# Mutations in a nanobody designed against Rubritalea 8-oxo-dGTP diphosphatase

The target was 8-oxo-dGTP diphosphatase from Rubritalea.

Target sequence: MPTDSRMSAEISSEARIMEVVCAVLFDQQGKVLVCQRPEGKMLAGKWEFPGGKVDAGESFEEALHREMHEELDCEVLIRRKLSPVLHAYESLTIRLHPFVCSLGEDLPRALEHAAISWVESSELNNLDLACADREIANELLLSS

Starting nanobody sequence: EVQLVESGGGLVQAGGSLRLSCVASGIDLSDSILAWYRQPPGNERDWVATIMDEKLNYADSVKGRFTVSRDNAKNTLYLQMNSLEPEDTATYYCWDFVYLIWGQGTLVTVSS

Backbone model:
């Protein structure tokens, strides 16, 4: 099981910003996929949009497709890149790049997360989301 | 600037029909994932129906009565509502999942 790449500051300098991608992934009913962080890790039990750290030499889109395969064993269609969210945790700052995606034919499987769930966007306020993911969820709920 | 504008709401008797329109500007609806939501008075917005890559999904409460369609030439999403019930009374909104934008809504009132 890979380490939690969204929260790792493994070899980073003290001031480094970690580039992270995530999928705002909709199913055919317009529900969005959220994934629960496994036990024994930082922010264990909190919910997040699936994704991970951008590796050296990858584009953001390449990282996103790799993470969807690794974490969920599914293919997604990237529809639009959203504005990034910068979030400072105690020992680490991340820049989270969300992508609106639609699901292909295959259903996702929880390969790395404790759980995955399809929820209505309105239900996102009721989930214990990680802080950066909360900011994305708020954008999904705000308009008009 | 991206905008969605709903129209076609009004007062209708139970059993009646209405067709709602959602006209988009600043975006091309053919490449988007679109939905209708509704907000009954004093309640939260509820999902009604979604069109994604020509696949249609409907909430159980409206299946068989409501039909979504899209006219790409007019850049317009439609909601045909038949066999209306008083419980269908709500402000109806169109929503674009790709651009994360709501319309301003159109009020449908179904009288008994």
């Amino acid at each position: 099981m890979p380490t939690d790449s969204r929260m790792s500051a493994e070899i980073s300098s003290e001031a480094r910003i970690m580039e992270v991608v995530c999928a705002v992934l909709f199913d055919q009913q317009g529900k969005v996929l959220v994934c629960q962080r496994p036990e024994g890790k930082m922010l264990a039990g909190k919910w997040e949009f699936p994704g991970g750290k951008v590796d050296a030499g990858e584009s953001f889109e390449e990282a996103l497709h790799r993470e969807m395969h690794e974490e969920l064993d599914c293919e997604v269609l990237i529809r639009r890149k959203l504005s990034p969210v910068l979030h400072a945790y105690e020992s680490l700052t991340i820049r989270l790049h969300p992508f609106v995606c639609s699901l292909g034919e295959d259903l996702p499987r929880a390969l790395e997360h404790a759980a995955i769930s399809w929820v209505e966007s309105s239900e996102l306020n009721n989930l214990d989301l990680a802080c950066a993911d909360r900011e994305i969820a708020n954008e999904l709920l705000l308009s008009s | 600037e991206v905008q969605l504008v709903e129209s076609g709401g009004g007062l209708v008797q139970a059993g009646g029909s209405l067709r709602l329109s959602c006209v988009a500007s600043g975006i091309d609806l053919s490449d988007s994932i679109l939905a209708w939501y509704r907000q009954p008075p004093g309640n939260e917005r509820d999902w009604v129906a979604t069109i994604m890559d020509e696949k249609l999904n409907y909430a159980d409460s409206v299946k068989g009565r409501f039909t979504v369609s899209r006219d790409n030439a007019k850049n317009t999403l439609y909601l045909q509502m038949n066999s209306l019930e008083p419980e269908d009374t709500a402000t109806y909104y169109c929503w674009d999942f790709v651009y994360l934008i709501w319309g301003q809504g159109t009020l449908v009132t179904v009288s008994s």

All structures and rankings here came from computed predictions of the interface, not from measurements.

## Phe97Tyr and Tyr99Val

The first design changed two residues in the binder's CDR3: Phe97, which lay against target Phe26 and Gly30, and Tyr99, which rested on target Arg80. Predicted binding was reduced, so the starting sequence remained the parent. The mutant could not be placed reliably on the target, leaving no contacts to explain the loss or assign it to either mutation.

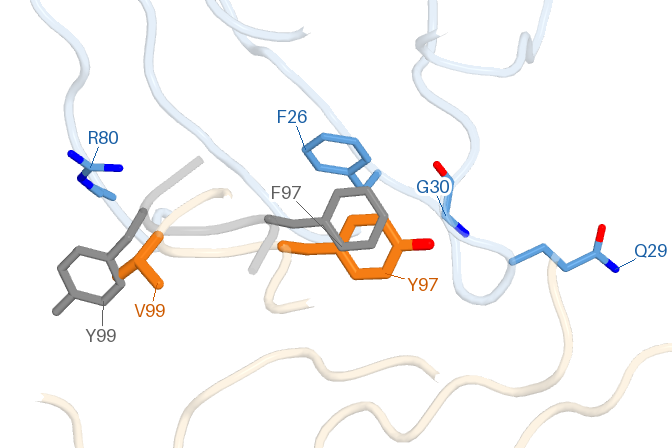
Phe97Tyr and Tyr99Val are shown near target Phe26, Gln29, Gly30 and Arg80, with old side chains in gray, new ones in orange and target residues in blue. These views use one predicted model apiece and draw its polar contacts as dashes; the text counts only contacts that most of the models share.

## Phe97Met

Binder Phe97, beside target Phe26 and Gly30, was next replaced on its own with methionine. This design ranked better and became the parent. Met97 kept both contacts, and binder Trp95 gained one with target Phe26. A flexible hydrophobic chain may have fitted this surface better than a rigid ring, allowing the tryptophan to approach.

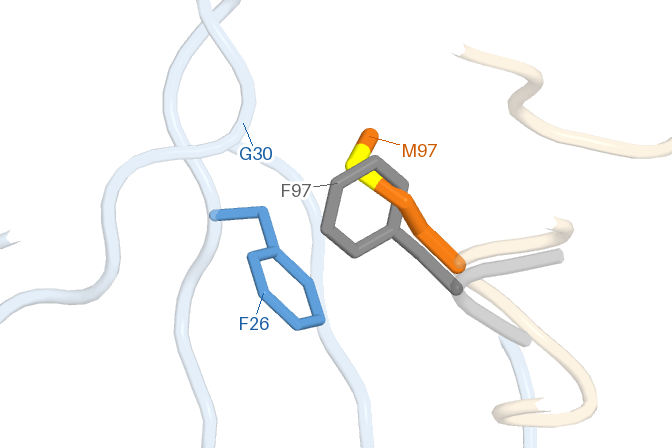
Phe97Met is shown beside target Phe26 and Gly30.

## Thr50Arg

In CDR2, binder Thr50 contacted target Gln28 and was mutated to arginine. Predicted binding was much weaker, and the mutation was discarded. No dependable model of the complex emerged. One possibility is that a long, charged side chain could not fit where the small threonine had met the target.

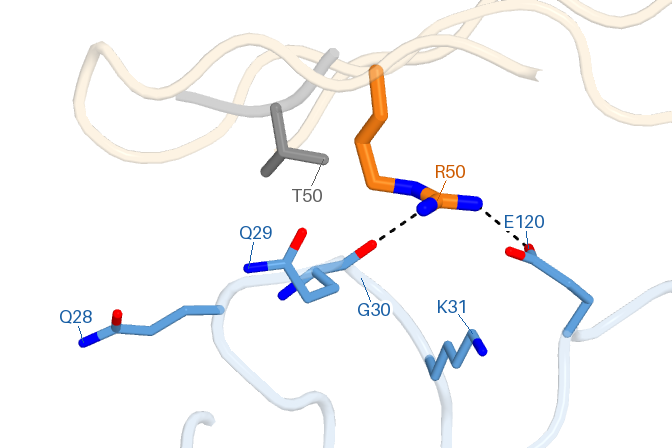
Thr50Arg is shown with target Gln28, Gln29, Gly30, Lys31 and Glu120.

## Asp31Glu and Ile33Val

Two binder CDR1 residues changed together: Asp31, which only grazed target Arg79, and Ile33, which packed against it. Predicted binding improved greatly, and both mutations entered the parent. Val33 still lay on Arg79, Glu31 had no consistent target contact, and binder Met97 lost its contact with target Gly30. These contacts did not explain the gain, and neither mutation was tested alone.

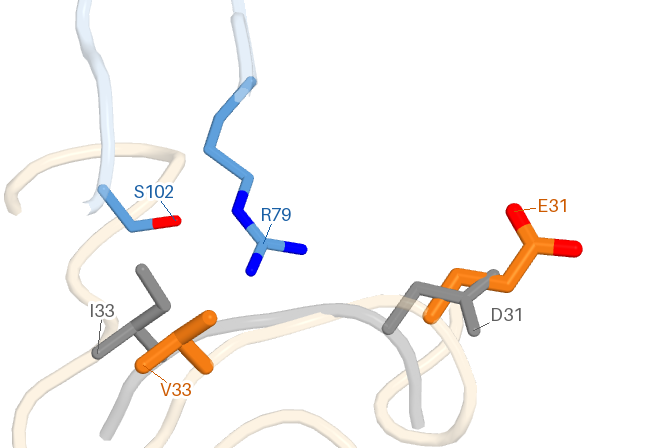
Ile33Val and Asp31Glu are shown with target Arg79 and Ser102.

## Leu100Tyr

Binder Leu100, in CDR3, sat in a hydrophobic patch formed by target Phe26, Leu82, Val100 and Leu140, and made a backbone hydrogen bond to target Ser143. With tyrosine in its place, the design ranked worse and was set aside. Tyr100 retained only the Phe26 and Leu140 contacts, suggesting that its larger, flat ring could not settle into the patch as leucine did.

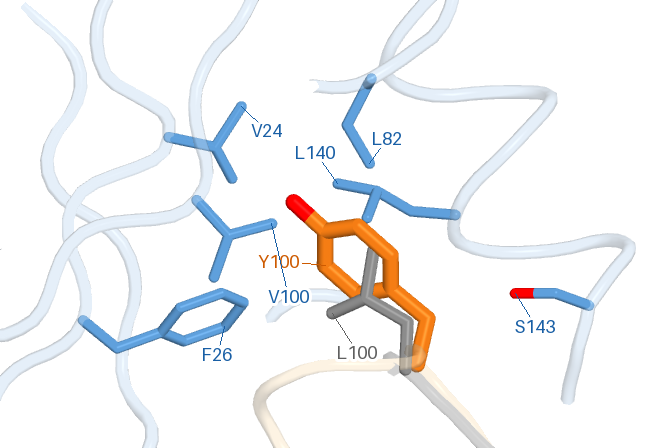
Leu100Tyr is shown among target Val24, Phe26, Leu82, Val100, Leu140 and Ser143.

## Asn57Phe

Phenylalanine replaced binder Asn57, a CDR2 residue that both touched and hydrogen-bonded to target Gln28. Predicted binding was stronger, and the mutation was carried forward. Phe57 gave up the hydrogen bond but stayed against Gln28. The broad ring probably offered packing worth more than a polar interaction for which water could compete.

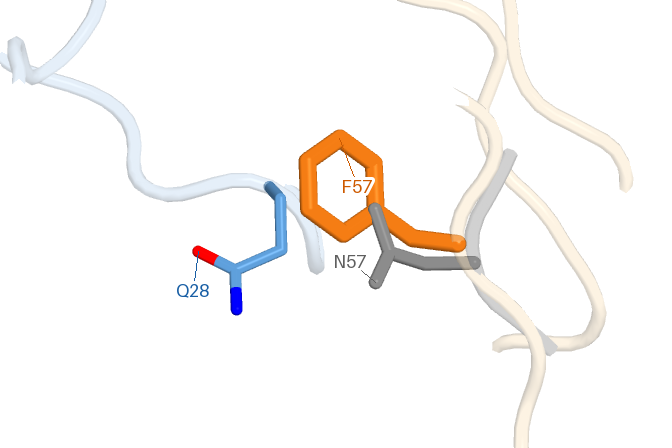
Asn57Phe is shown next to target Gln28.

## Phe57Leu and Leu100Ser

This design altered binder Phe57, on target Gln28, together with binder Leu100, in the hydrophobic patch. It ranked far worse, and the parent was kept. Leu57 still contacted Gln28, whereas Ser100 merely brushed target Leu140, Ser143 and Ser144. Contact with target Ser102 also passed from binder Met52 to Met97. Loss of hydrophobic packing at position 100 was the likelier cause, although a contribution from Leu57 could not be excluded.

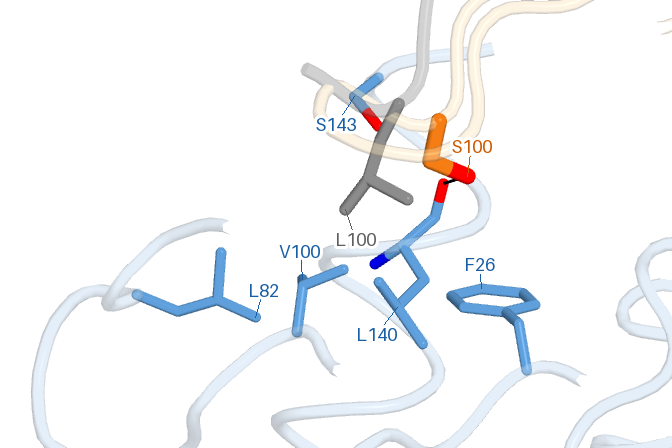
Leu100Ser is shown with target Phe26, Leu82, Val100, Leu140 and Ser143.

## Val33Asp and Asp53Tyr

Both binder residues mutated here engaged target Arg79, Val33 through packing and Asp53, in CDR2, through a salt bridge. The pair reduced predicted binding and was not retained. Asp33 took over the salt bridge and hydrogen-bonded to target Ser102, while Tyr53 lay against target Leu77 and Ser102. Binder Glu31 also gained a backbone hydrogen bond to Arg79. The new interactions may not have repaid the loss of nonpolar packing and the cost of stripping water from Asp33, but the two mutations were not separated.

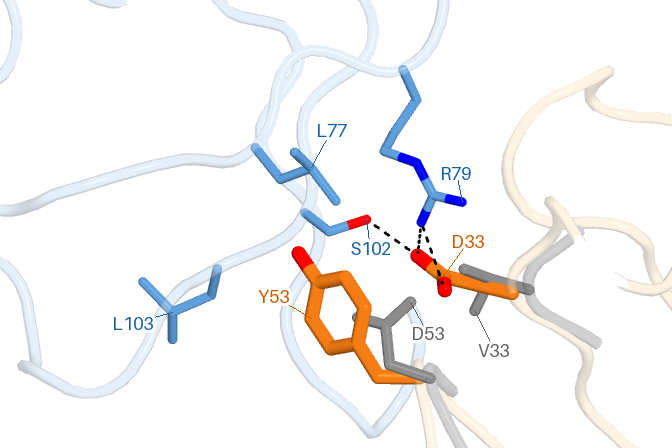
Asp53Tyr and Val33Asp are shown with target Leu77, Arg79, Ser102 and Leu103.

## Tyr99Trp

Binder Tyr99, resting on target Arg80, was enlarged to tryptophan. Predicted binding was essentially unchanged, and the parent kept tyrosine. Trp99 made the same contact, so a single ring apparently supplied all the surface that the arginine could use.

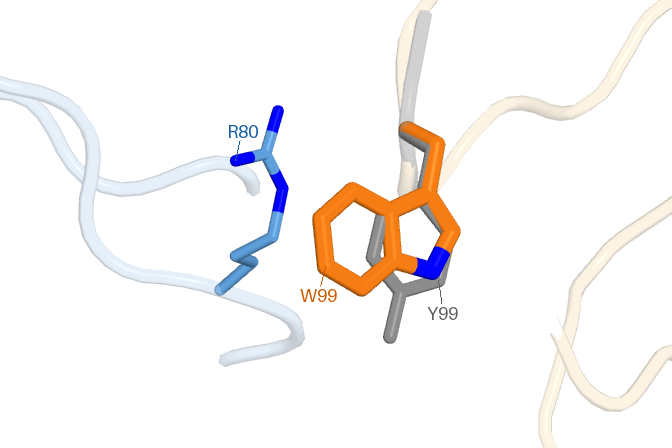
Tyr99Trp is shown against target Arg80.

## Leu100Asn

Asparagine was substituted for binder Leu100, which contacted target Phe26, Leu82, Val100 and Leu140. The result was weaker predicted binding, and leucine stayed. Asn100 formed a hydrogen bond to the backbone of target Leu140 but lost the packing. Because the two side chains are similar in size, this pointed to a need for nonpolar character as well as fit.

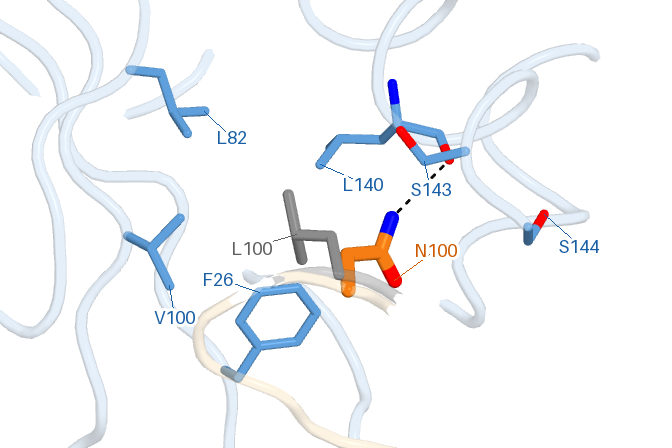
Leu100Asn is shown with target Phe26, Leu82, Val100, Leu140, Ser143 and Ser144.

## Leu34Met

Binder Leu34, a CDR1 residue with no persistent target contact, was changed to methionine. The design ranked about level with the parent and was not adopted. Met34 likewise did not engage the target, which probably explained why this conservative exchange mattered little.

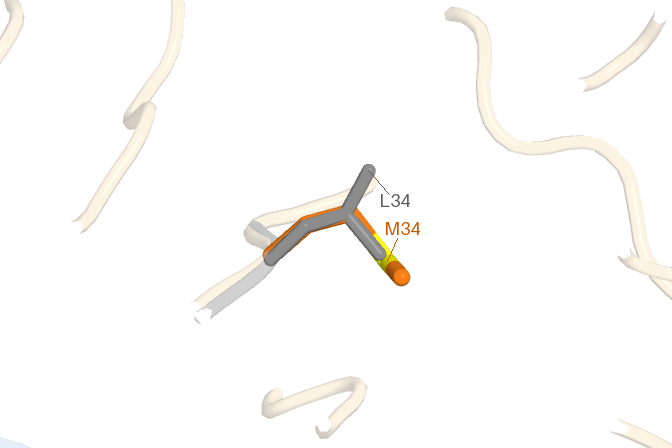
Leu34Met is shown with no target residue near enough to be drawn.

## Asp53Glu and Leu100Gly

Binder Asp53, the salt-bridge partner of target Arg79, was lengthened to glutamate, and binder Leu100, in the hydrophobic patch, was cut back to glycine. Predicted binding was greatly reduced, and neither change was kept. Glu53 preserved the salt bridge, but Gly100 made only marginal contact with target Ser143 and Ser144, and binder Met52 no longer packed against target Gln28. The vacated patch was the most plausible cause, in line with the other replacements of Leu100, though the effect of Glu53 alone was unknown.

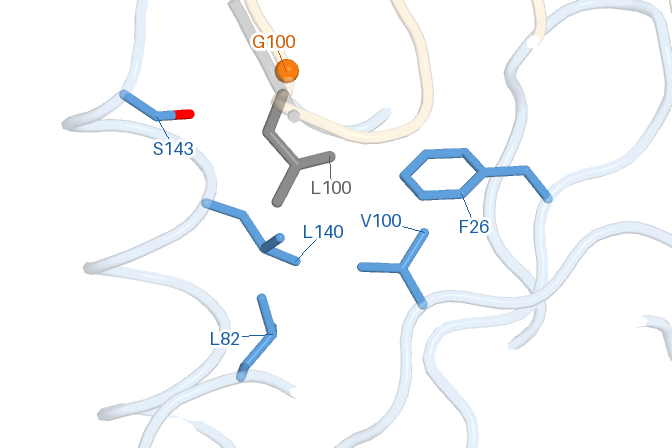
Leu100Gly is shown with target Phe26, Leu82, Val100, Leu140 and Ser143.

## Tyr99Phe

This mutation removed the hydroxyl from binder Tyr99, the ring lying on target Arg80. It made no appreciable difference to predicted binding, and the parent stood. Phe99 maintained the contact. Together with the tryptophan result, this suggested that any of the three aromatic side chains could serve and that the hydroxyl was dispensable.

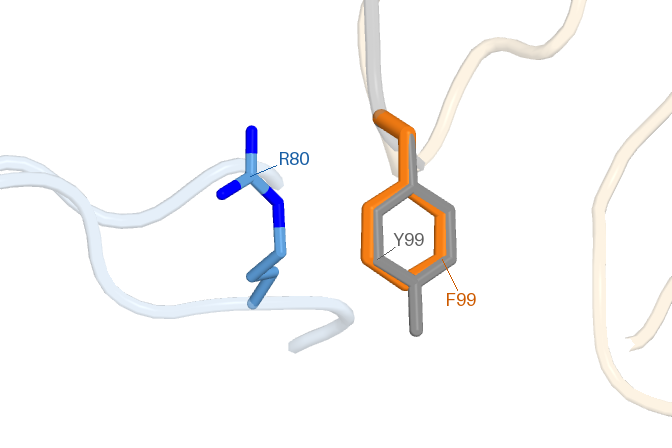
Tyr99Phe is shown beside target Arg80.

## Thr50Asp and Phe57Tyr

Binder Thr50 and Phe57 both pressed against target Gln28, and Thr50 also hydrogen-bonded to its backbone. Changing them to aspartate and tyrosine gave a design that ranked far worse and was dropped. Its position on the target was too uncertain to define contacts. Since Thr50Arg had behaved similarly, position 50 may tolerate charge of either sign poorly, although the hydroxyl added at position 57 could also have contributed.

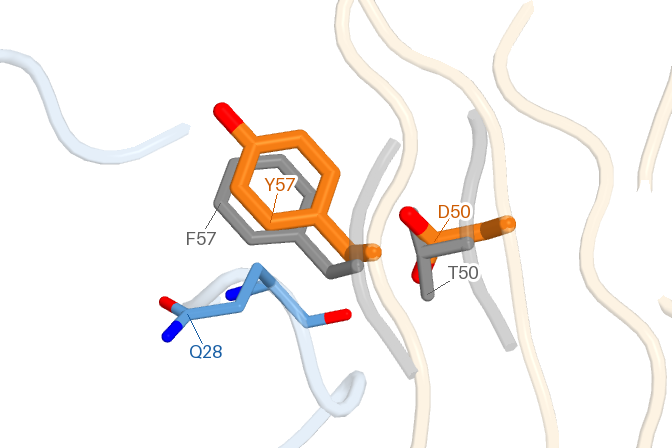
Thr50Asp and Phe57Tyr are shown near target Gln28, with the mutant laid onto the parent's pose.

## Ile101Leu

In CDR3, binder Ile101 made no stable contact with the target and was exchanged for its isomer, leucine. Predicted binding stayed about the same, so isoleucine was retained. Leu101 found no lasting partner either, consistent with a position that contributed little despite adjoining binder Leu100.

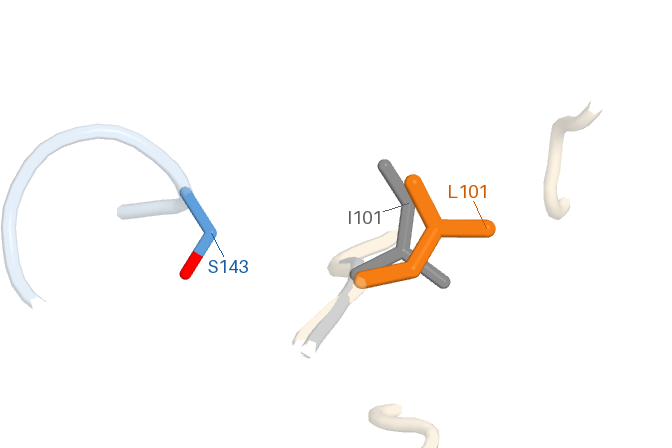
Ile101Leu is shown with target Ser143.

## Met97Leu

Binder Met97, in contact with target Phe26, was mutated to leucine. This design ranked worse, and methionine remained. Leu97 still touched Phe26, so the contacts alone did not account for the difference. Methionine's unbranched chain may have adapted to the site more readily than either branched leucine or the original phenylalanine.

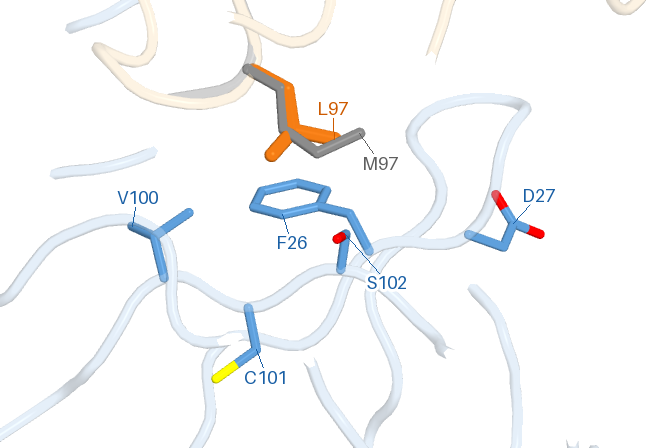
Met97Leu is shown with target Phe26, Asp27, Val100, Cys101 and Ser102.

## Asp31Glu, Ile33Val, Asn57Phe and Phe97Met combined

The best design carried these four mutations. It ranked far better than the starting nanobody, and its interface was predicted with confidence.

Final nanobody sequence: EVQLVESGGGLVQAGGSLRLSCVASGIDLSESVLAWYRQPPGNERDWVATIMDEKLFYADSVKGRFTVSRDNAKNTLYLQMNSLEPEDTATYYCWDMVYLIWGQGTLVTVSS

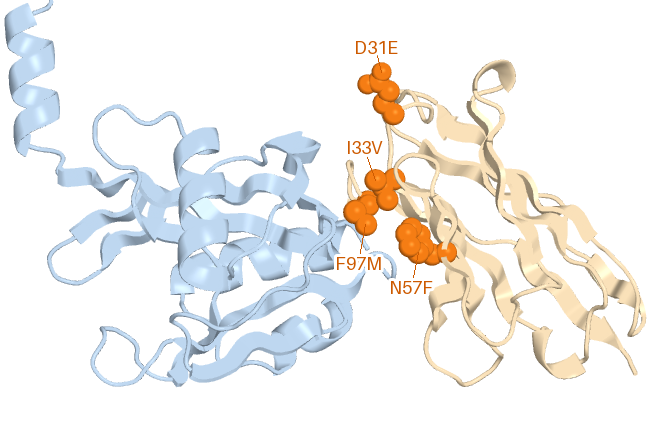
The whole final complex is shown with the target in pale blue, the binder in pale orange and the side chains that differ from the start as orange spheres.

## What the predictions favored against this target

In the binder's CDR3, the predictions favored well-fitted nonpolar side chains around target Phe26. Leucine at position 100 covered target Phe26, Leu82, Val100 and Leu140, and every design with an aromatic, polar or glycine replacement ranked worse. Methionine was preferred to phenylalanine or leucine at position 97, with binder Trp95 alongside on target Phe26 and Gly30. Binder Val98 lay against target Arg79 and Arg80 and made a backbone hydrogen bond to the latter, while position 99 accepted tyrosine, phenylalanine or tryptophan on Arg80.

At the target's Gln28 and Gln29 loop, the favored binder had a small, neutral threonine at position 50 and phenylalanine at position 57, supported by Met52 and framework residues Tyr37 and Trp47. Target Arg79 was best met by nonpolar Val33, introduced together with Glu31, and by acidic Asp53. Binder Lys55 added a salt bridge to target Glu105.

The predictions argued against vacating the hydrophobic patch, placing charge at binder position 50, or moving the acid from position 53 to 33, although evidence for the last two came partly or wholly from paired mutations. Overall, they favored preserving close nonpolar packing over trading it for new hydrogen bonds.